Computed Effects of Sequence Changes in a Minibinder Against Profilin

The target is profilin from Eumetazoa, a small protein best known for binding actin; the sequence used may be one domain of it.

Target sequence: MSWQTYVDTNLVGTGNVSKAAIIATGNGALWAKSGDFNLSEEEAGNIAKNISNPSSFQAAGAKVEKEKYIFLRAKEDDGPVVYMKKGESGMCIVKCTQCILVGLYNPPIQPGNCNNVVEKLGEYLRNSGY

The binder is a 65-residue minibinder, and the design that serves as the first working design is given here.

Starting sequence: DSEEEVVERMARDPDWRRFARALRRGRGSAEEFRRLIRENNMSGVIASIALLRLAPRIAAEEAQQ

This is the structural model for those sequences.
Amino acid sequence: MSWQTYVDTNLVGTGNVSKAAIIATGNGALWAKSGDFNLSEEEAGNIAKNISNPSSFQAAGAKVEKEKYIFLRAKEDDGPVVYMKKGESGMCIVKCTQCILVGLYNPPIQPGNCNNVVEKLGEYLRNSGY
Amino acid sequence: DSEEEVVERMARDPDWRRFARALRRGRGSAEEFRRLIRENNMSGVIASIALLRLAPRIAAEEAQQ
Repeated sequence: MSWQTYVDTNLVGTGNVSKAAIIATGNGALWAKSGDFNLSEEEAGNIAKNISNPSSFQAAGAKVEKEKYIFLRAKEDDGPVVYMKKGESGMCIVKCTQCILVGLYNPPIQPGNCNNVVEKLGEYLRNSGY
Repeated sequence: DSEEEVVERMARDPDWRRFARALRRGRGSAEEFRRLIRENNMSGVIASIALLRLAPRIAAEEAQQ
């Protein structure tokens, strides 16, 4: 299964993730993204730099597509997982071992449905060594 | 229905098995995925999760052939 297929089918294809990307841990190098996701190298790099210390998002938020998302909460178990929002929109960031998943949602998508899909793929990839 | 029951049901479904094989080969389209979800009255979330479990089973079966 290809990285692009995870993004297009397992995430965006569910109808519960508006845009998605998979980026490398450390430097945020792009592994795959949905076609219209304008995630810059700088934005991906900042996510990759900060995800291992989720409290860093609390102070500064994160920018994606040049829009600021504010910190909502984090799960610091295996992962971590970080949830962020921009009004009625938001994103879920899941750290695996070698990669990071970023999933965005917009209305009418329920945030919990997006979060569940991104987190389950993250669990699968981590258990597979990624 | 539990996640396990959904996986077992999909594992017995020729259309889902064919889709899981295509997905493993990098050819599983999101459009076809959505059609299968609609035809089977499934949640896209649950179908996506179950596919993650079904795909390695298909790969293992084909490796034994």

The structures and binding outcomes below all come from a prediction model; none is measured. The target site is formed mainly by two helical stretches, one running from Thr5 to Thr14 and the other from Asn113 to Tyr124, with Met1, Ser2 and Asn16 in adjoining loops. In the starting model, binder helix 2 places Phe19 against the target's Thr9 and Leu23 against Met1, Thr5 and Thr9, while the backbone of Arg24 hydrogen-bonds to the backbone of Met1. The backbone of Gly28, in a loop, bonds to Thr9. Phe33, in helix 3, covers Thr9, Gly13 and Thr14. Helix 4 supplies Val45, Ser48, Ile49 and Leu52, which line up along Asn10 and the second target helix. Each mutant is compared with the working design of the moment.

1. The first mutant has asparagine in place of Glu3. This helix 1 residue makes only slight contact with the target's Lys120. Asparagine in place of Glu3: a much worse binder, by prediction. The working design stays as it is. The model no longer places the residue reliably against the target. A likely reason is the loss of a negative charge close to a lysine.

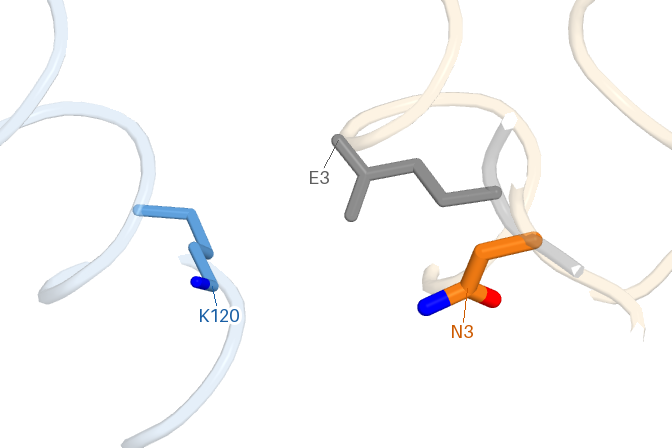
Asparagine in place of Glu3 near the target's Lys120, with the old side chain in gray, the new one in orange and the target in blue. Dashes in these pictures mark polar contacts in a single prediction; the text goes by what most predictions agree on, which may be fewer bonds.

2. This mutant has glutamine in place of Val45. In helix 4, Val45 packs against the target's Asn16, Asn113, Asn116 and Val117. As a result of glutamine in place of Val45, predicted affinity decreases, and the change is not kept. Gln45 still reaches Asn113, Asn116 and Val117 but loses Asn16, while the Ser48 side chain gains a hydrogen bond to Asn10. The new bond does not make up the difference, perhaps because a polar glutamine is costlier to bury than valine.

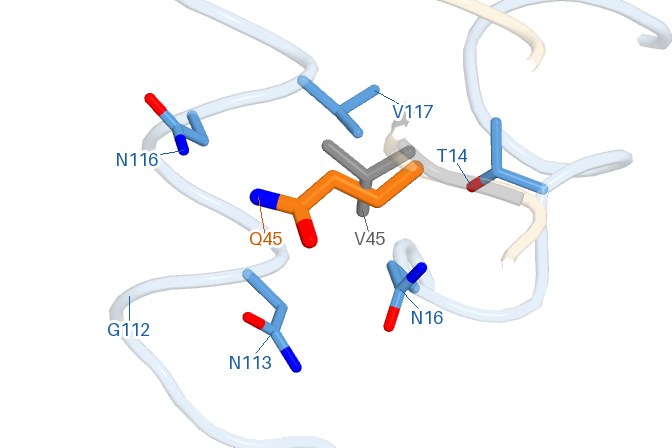
Glutamine in place of Val45, with the target's Asn16, Asn113, Asn116 and Val117 among the residues drawn.

3. Four changes come together: tyrosine in place of Leu23, glutamine in place of Phe33, methionine in place of Ser48 and threonine in place of Leu52. Leu23 packs on the target's Met1, Thr5 and Thr9, and Phe33 on Thr9, Gly13 and Thr14. The Ser48 side chain hydrogen-bonds to the backbone of Asn10, and Leu52 rests on Leu121 and Tyr124. The thing to know about this set is that it is predicted to weaken the interaction with the target greatly. It is set aside. None of the four new residues is placed with confidence. Two hydrophobic side chains become polar, which may contribute, but the effects cannot be separated.

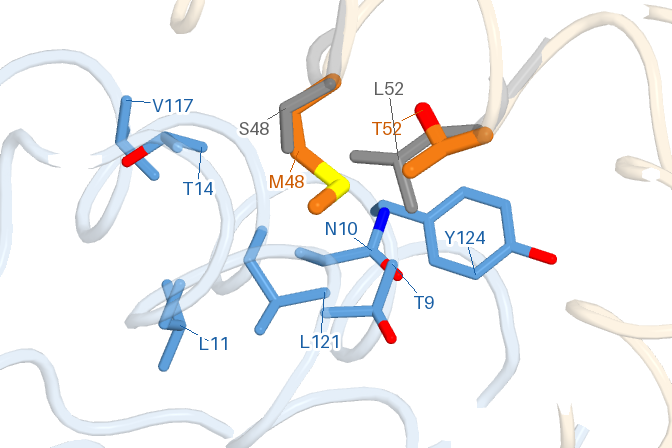
Threonine in place of Leu52 and methionine in place of Ser48, laid onto the earlier design's pose, near the target's Asn10, Leu121 and Tyr124.

4. The next mutant has methionine in place of Ile49, a helix 4 residue that packs on the target's Lys120. Methionine in place of Ile49: a much worse binder, as modelled. Isoleucine remains in the working design. The model loses its reliable placement at the site, so there are no new contacts to interpret. Methionine's greater flexibility may play a part.

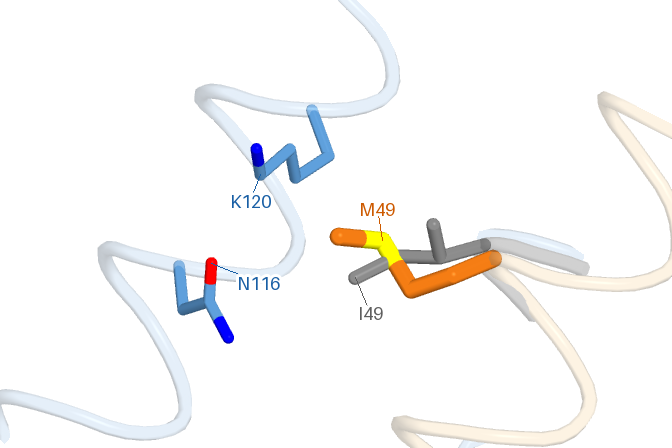
Methionine in place of Ile49, beside the target's Asn116 and Lys120.

5. Here serine takes the place of Ala30, which sits in helix 3 and only grazes the target's Asp8, Thr9 and Gly13. As a result of serine in place of Ala30, predicted affinity decreases, and alanine is retained. The backbone of Ser30 gains a hydrogen bond to Thr9, so the listed contacts do not explain the loss.

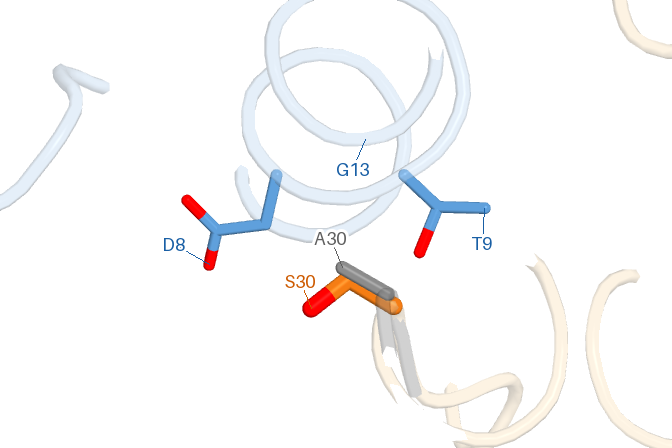
Serine in place of Ala30, near the target's Asp8, Thr9 and Gly13.

6. Two changes are paired: methionine in place of Glu3 and leucine in place of Ala30. Glu3 lies lightly against the target's Lys120, and Ala30 lightly against Asp8, Thr9 and Gly13. The thing to know about this pair is that it is expected to weaken the interaction with the target by a large margin. Neither change is carried forward. Both new residues lack a trustworthy position. Methionine, like asparagine in the first mutant, removes the negative charge near Lys120, which may matter here too, though leucine's share is unknown.

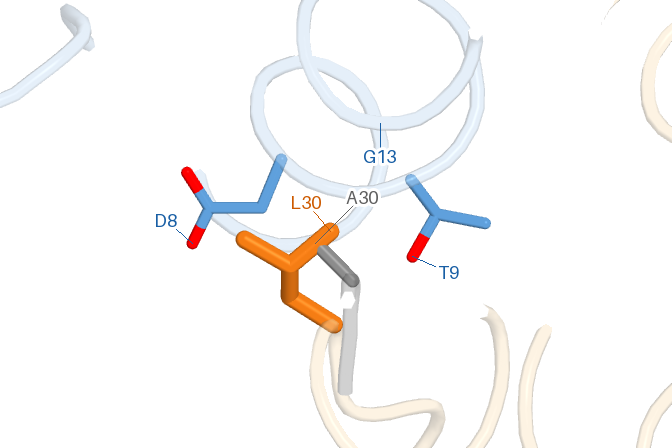
Leucine in place of Ala30, near the target's Asp8, Thr9 and Gly13.

7. This mutant has tyrosine in place of Leu23 as its only change. Leu23 packs on the target's Met1, Thr5 and Thr9. Tyrosine in place of Leu23: a far better binder, by prediction. It becomes the new working design. Tyr23 keeps all three contacts, adds packing on Asn10 and hydrogen-bonds to it. Ser48 also gains two hydrogen bonds to Asn10, one from its backbone and one from its side chain. Tyrosine probably suits this spot because it offers both an aromatic ring and a hydroxyl.

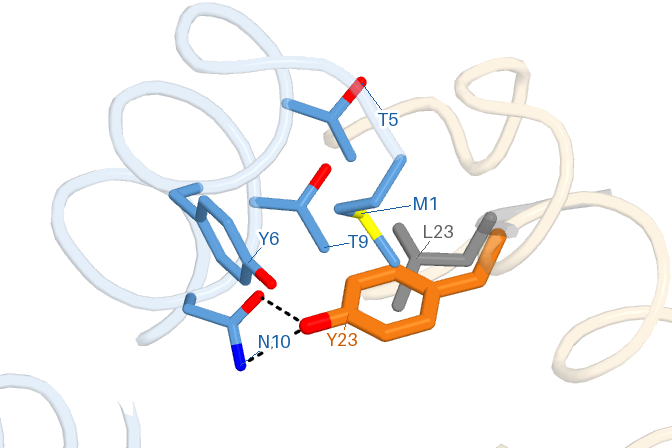
Tyrosine in place of Leu23, with the target's Met1, Thr5, Thr9 and Asn10 among the residues drawn.

8. Isoleucine now takes the place of Ala50, a helix 4 residue with no steady target contact. As a result of isoleucine in place of Ala50, predicted affinity decreases, and the working design keeps alanine. Ile50 does not touch the target either. Elsewhere, Arg34 no longer packs on Gly13, and Ser48 loses two of its hydrogen bonds to Asn10: the one from its own backbone and the one to Asn10's backbone. The effect therefore looks indirect, possibly a small shift caused by the bulkier side chain.

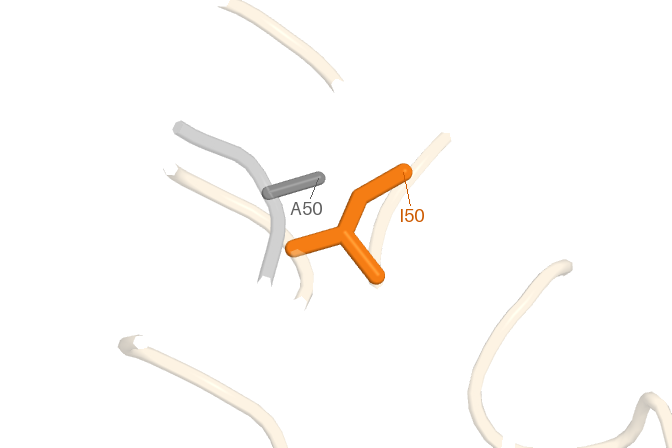
Isoleucine in place of Ala50, where no target residue is close enough to be drawn.

9. Two changes are made together: phenylalanine in place of Tyr23 and arginine in place of Phe33. Tyr23 packs on the target's Met1, Thr5, Thr9 and Asn10 and hydrogen-bonds to Asn10; Phe33 covers Thr9, Gly13 and Thr14. The thing to know about this pair is that it is predicted to weaken the interaction with the target severely. The working design is unchanged. Neither residue keeps a dependable pose. One change removes a hydroxyl and the other puts a charge where a hydrophobic ring was; either could be responsible.

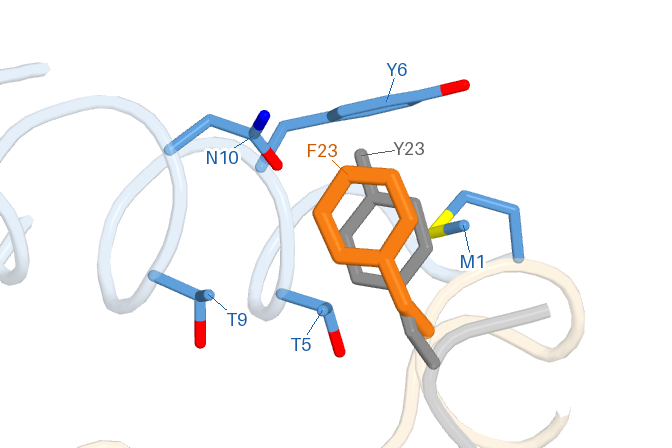
Phenylalanine in place of Tyr23, laid onto the earlier design's pose, near the target's Met1, Thr5, Thr9 and Asn10.

10. Leucine takes the place of Phe33, which packs on the target's Thr9, Gly13 and Thr14 from helix 3. Leucine in place of Phe33: a much worse binder, as computed. Phenylalanine stays. Leu33 still packs on Thr9 but loses Gly13 and Thr14, and Arg34 also comes away from Gly13. The loss of cover over Gly13 is a plausible reason.

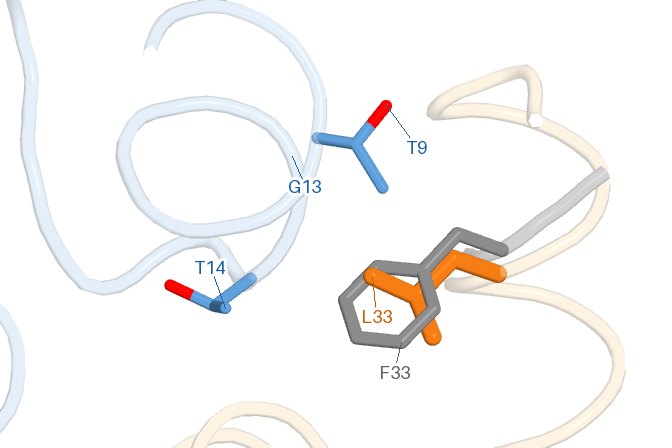
Leucine in place of Phe33, near the target's Thr9, Gly13 and Thr14.

11. Isoleucine in place of Tyr23 is combined with glutamate in place of Arg27. Tyr23 packs on the target's Met1, Thr5, Thr9 and Asn10, with a hydrogen bond to Asn10, whereas Arg27, in a loop, only brushes Thr5. As a result of these two changes, predicted affinity decreases sharply, and both are dropped. The model is unsure where either new residue sits. Isoleucine cannot replace tyrosine's side-chain hydrogen bond, but the reversed charge at position 27 may also contribute.

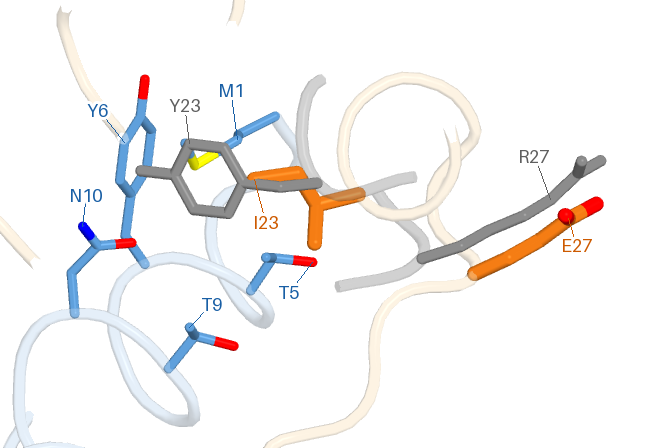
Isoleucine in place of Tyr23 and glutamate in place of Arg27, near the target's Met1, Thr5, Thr9 and Asn10.

12. This mutant has serine in place of Arg34, which packs on the target's Gly13 from helix 3. The thing to know about serine in place of Arg34 is that it is predicted to leave the interaction with the target about as it was. The working design keeps arginine. The Ser34 side chain hydrogen-bonds to the backbone of Gly13, and Ala30 now packs on Asp8. One kind of contact seems to substitute for another.

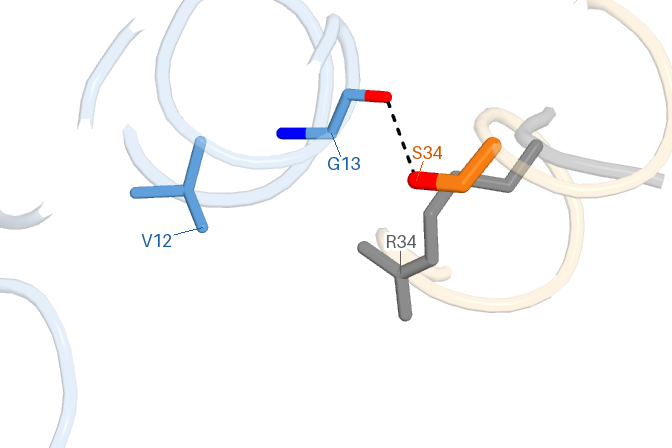
Serine in place of Arg34, near the target's Val12 and Gly13.

13. Methionine in place of Phe19 accompanies tyrosine in place of Phe33. Phe19 packs on the target's Thr9, and Phe33 on Thr9, Gly13 and Thr14. Methionine in place of Phe19 with tyrosine in place of Phe33: a much worse binder, by prediction. Both phenylalanines remain. The new side chains have no reliable placement. One change removes an aromatic ring and the other adds a polar hydroxyl, and nothing here shows which costs more.

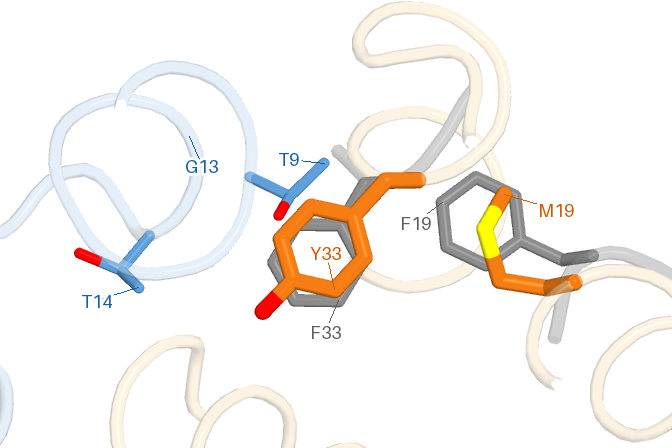
Tyrosine in place of Phe33 and methionine in place of Phe19, near the target's Thr9, Gly13 and Thr14.

14. Four changes are combined: glutamine in place of Arg27, glutamine in place of Ala30, phenylalanine in place of Val45 and leucine in place of Ile49. Arg27 skims the target's Thr5, and the backbone of Ala30 hydrogen-bonds to Thr9. Val45 packs on Asn16, Asn113, Asn116 and Val117, and Ile49 on Lys120. As a result of this set, predicted affinity roughly holds, and the working design does not change. Gln27 still only skims Thr5. The Gln30 side chain bonds to the backbone of Asp8 and packs on Asp8, Val12 and Gly13. Phe45 covers Asn116, Val117 and Lys120, and Leu49 keeps Lys120. Against this, Phe33 loses Thr14 and Ser48 loses both side-chain hydrogen bonds to Asn10. Gains and losses may simply offset.

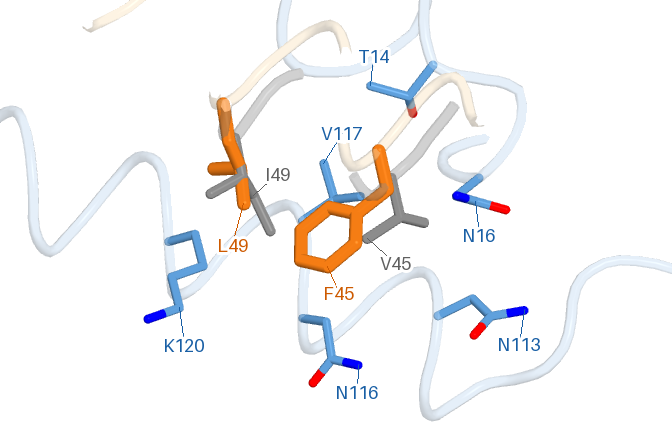
Phenylalanine in place of Val45 and leucine in place of Ile49, with the target's Asn113, Asn116, Val117 and Lys120 among the residues drawn.

15. Glutamine takes the place of Tyr23, the residue that packs on the target's Met1, Thr5, Thr9 and Asn10 and hydrogen-bonds to Asn10. The thing to know about glutamine in place of Tyr23 is that it is predicted to weaken the interaction with the target greatly. Tyrosine stays. Gln23 has no well-defined position at the site. Glutamine can hydrogen-bond but has no aromatic ring, so polarity alone is probably not enough here.

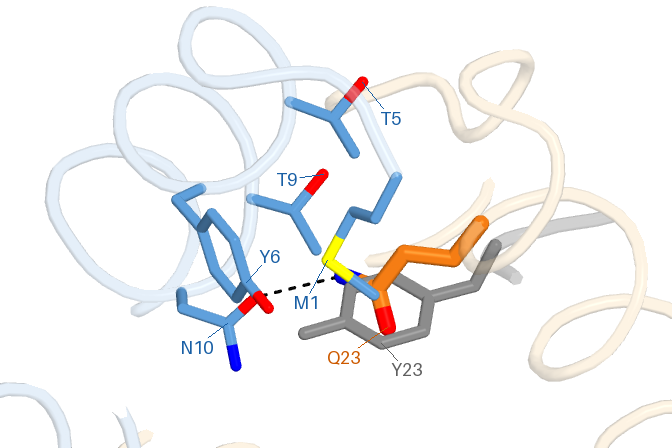
Glutamine in place of Tyr23, near the target's Met1, Thr5, Thr9 and Asn10.

16. Asparagine in place of Ser48 is joined by isoleucine in place of Ala50. Ser48 packs on the target's Asn10 and hydrogen-bonds to it through both backbone and side chain; Ala50 has no steady target contact. Asparagine in place of Ser48 with isoleucine in place of Ala50: a better binder, as modelled. The pair enters the working design. Asn48 keeps a side-chain hydrogen bond to Asn10 and packs on Thr14, while Ile50 remains without contact. Ala30 gains Asp8 and Leu52 gains Lys120, but Val45 loses Val117. Since isoleucine alone is predicted to be harmful in mutant 8, the gain appears to depend on asparagine, whose longer side chain may help it reach Thr14.

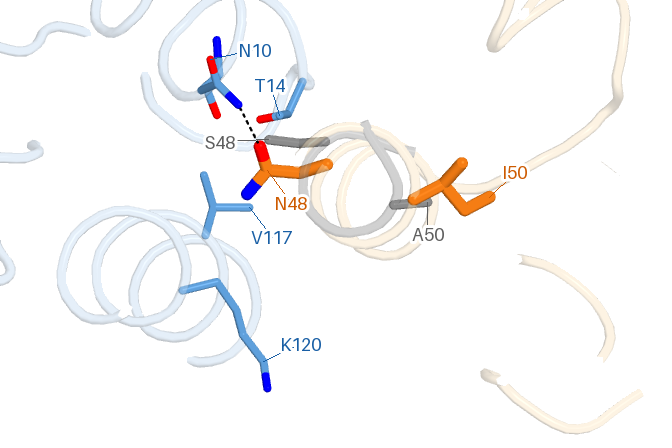
Asparagine in place of Ser48 and isoleucine in place of Ala50, near the target's Asn10, Thr14, Val117 and Lys120.

17. Four changes arrive together: methionine in place of Ala20, alanine in place of Gly28, valine in place of Phe33 and arginine in place of Asn41. Ala20 and Asn41 have no steady target contact. The backbone of Gly28 hydrogen-bonds to Thr9, and Phe33 packs on Thr9, Gly13 and Thr14. As a result of this set, predicted affinity increases, and all four changes are adopted. Val33 keeps Thr9 and Gly13, while Ile37 takes up packing on Thr14. Asn48 trades Thr14 for Val117, packing on it and bonding to its backbone through the side chain. Ala28 only grazes Thr5 and Thr9, Phe19 and Ala30 lose their contacts with Thr9, and Met20 and Arg41 touch nothing steadily. The new Asn48 and Ile37 contacts may outweigh the losses, but no single change can be credited.

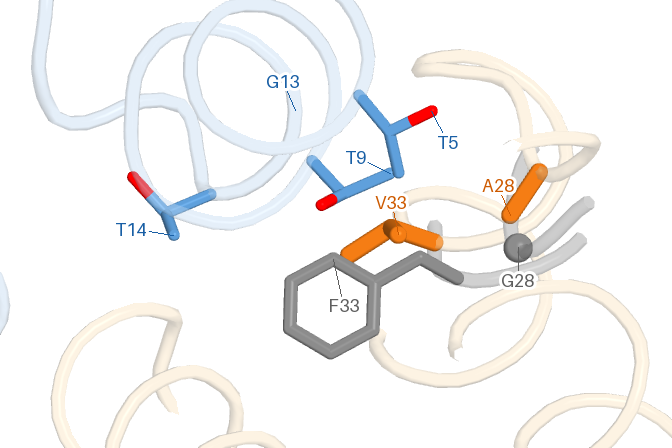
Valine in place of Phe33 and alanine in place of Gly28, near the target's Thr5, Thr9, Gly13 and Thr14.

18. Phenylalanine in place of Gly26 is paired with alanine in place of Pro56. The backbone of Gly26, in a loop, hydrogen-bonds to the target's Thr5, and Pro56, in helix 4, lightly touches Tyr124. The thing to know about this pair is that it is predicted to weaken the interaction with the target by a wide margin. Glycine and proline stay. Neither new residue is placed reliably. A large ring may crowd the spot where glycine fits, though the proline change is not ruled out.

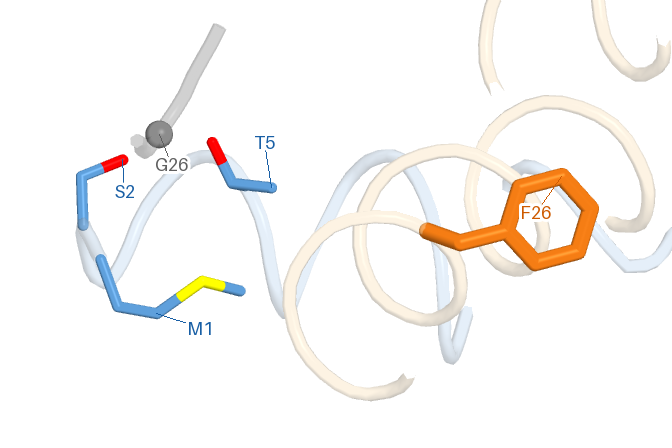
Phenylalanine in place of Gly26, laid onto the earlier design's pose, near the target's Met1, Ser2 and Thr5.

The best design overall is mutant 17, predicted to bind far better than the starting design, with a confidently modelled interface.

Final sequence: DSEEEVVERMARDPDWRRFMRAYRRGRASAEEVRRLIRENRMSGVIANIILLRLAPRIAAEEAQQ

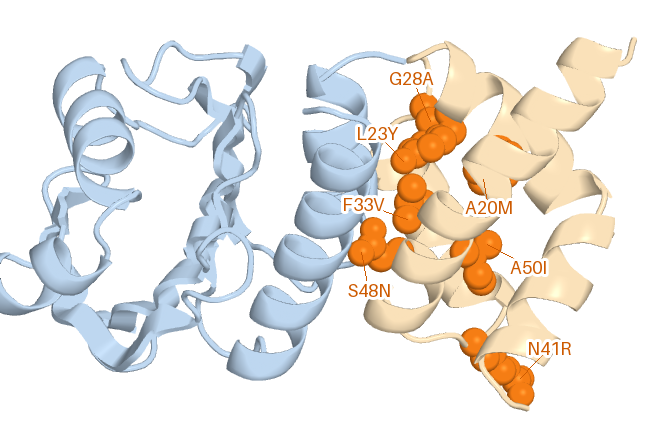
The whole final complex, with the target in pale blue, the binder in pale orange and the side chains that differ from the start as orange spheres.

What this target wants from a binder, as far as the predictions go, is a mixed surface with a few exacting positions. Position 23 is the clearest. Tyrosine is favored there, packing on the target's Met1, Thr5, Thr9 and Asn10 while bonding to Asn10; leucine is weaker and glutamine much weaker, while phenylalanine and isoleucine appear only in failed pairs. Position 48 favors a side chain that can hydrogen-bond, with asparagine reaching Asn10 and Val117, although its gain is seen only alongside isoleucine at position 50.

Position 33 calls for a hydrophobic side chain that covers both Thr9 and Gly13. Phenylalanine does so, and so does valine within a successful set; leucine alone loses Gly13 and fares badly. Along the second target helix, the predictions favor hydrophobic residues: valine at position 45, isoleucine at 49 and leucine at 52. Phenylalanine at 45 and leucine at 49 are tolerated in one combined set, but glutamine at 45 and methionine at 49 are not favored. Glutamate at position 3 is worth keeping near Lys120, and glycine at 26 is the safer choice for its backbone bond to Thr5. Position 34 is more forgiving, accepting arginine or serine.

The predictions advise against removing the charge at position 3, giving up the tyrosine ring at 23, or judging a change by contact gains alone: serine at position 30 gains a hydrogen bond and still fares worse. Residues that never touch the target deserve attention too, since isoleucine at position 50 is unfavorable alone yet part of a better design beside asparagine at 48.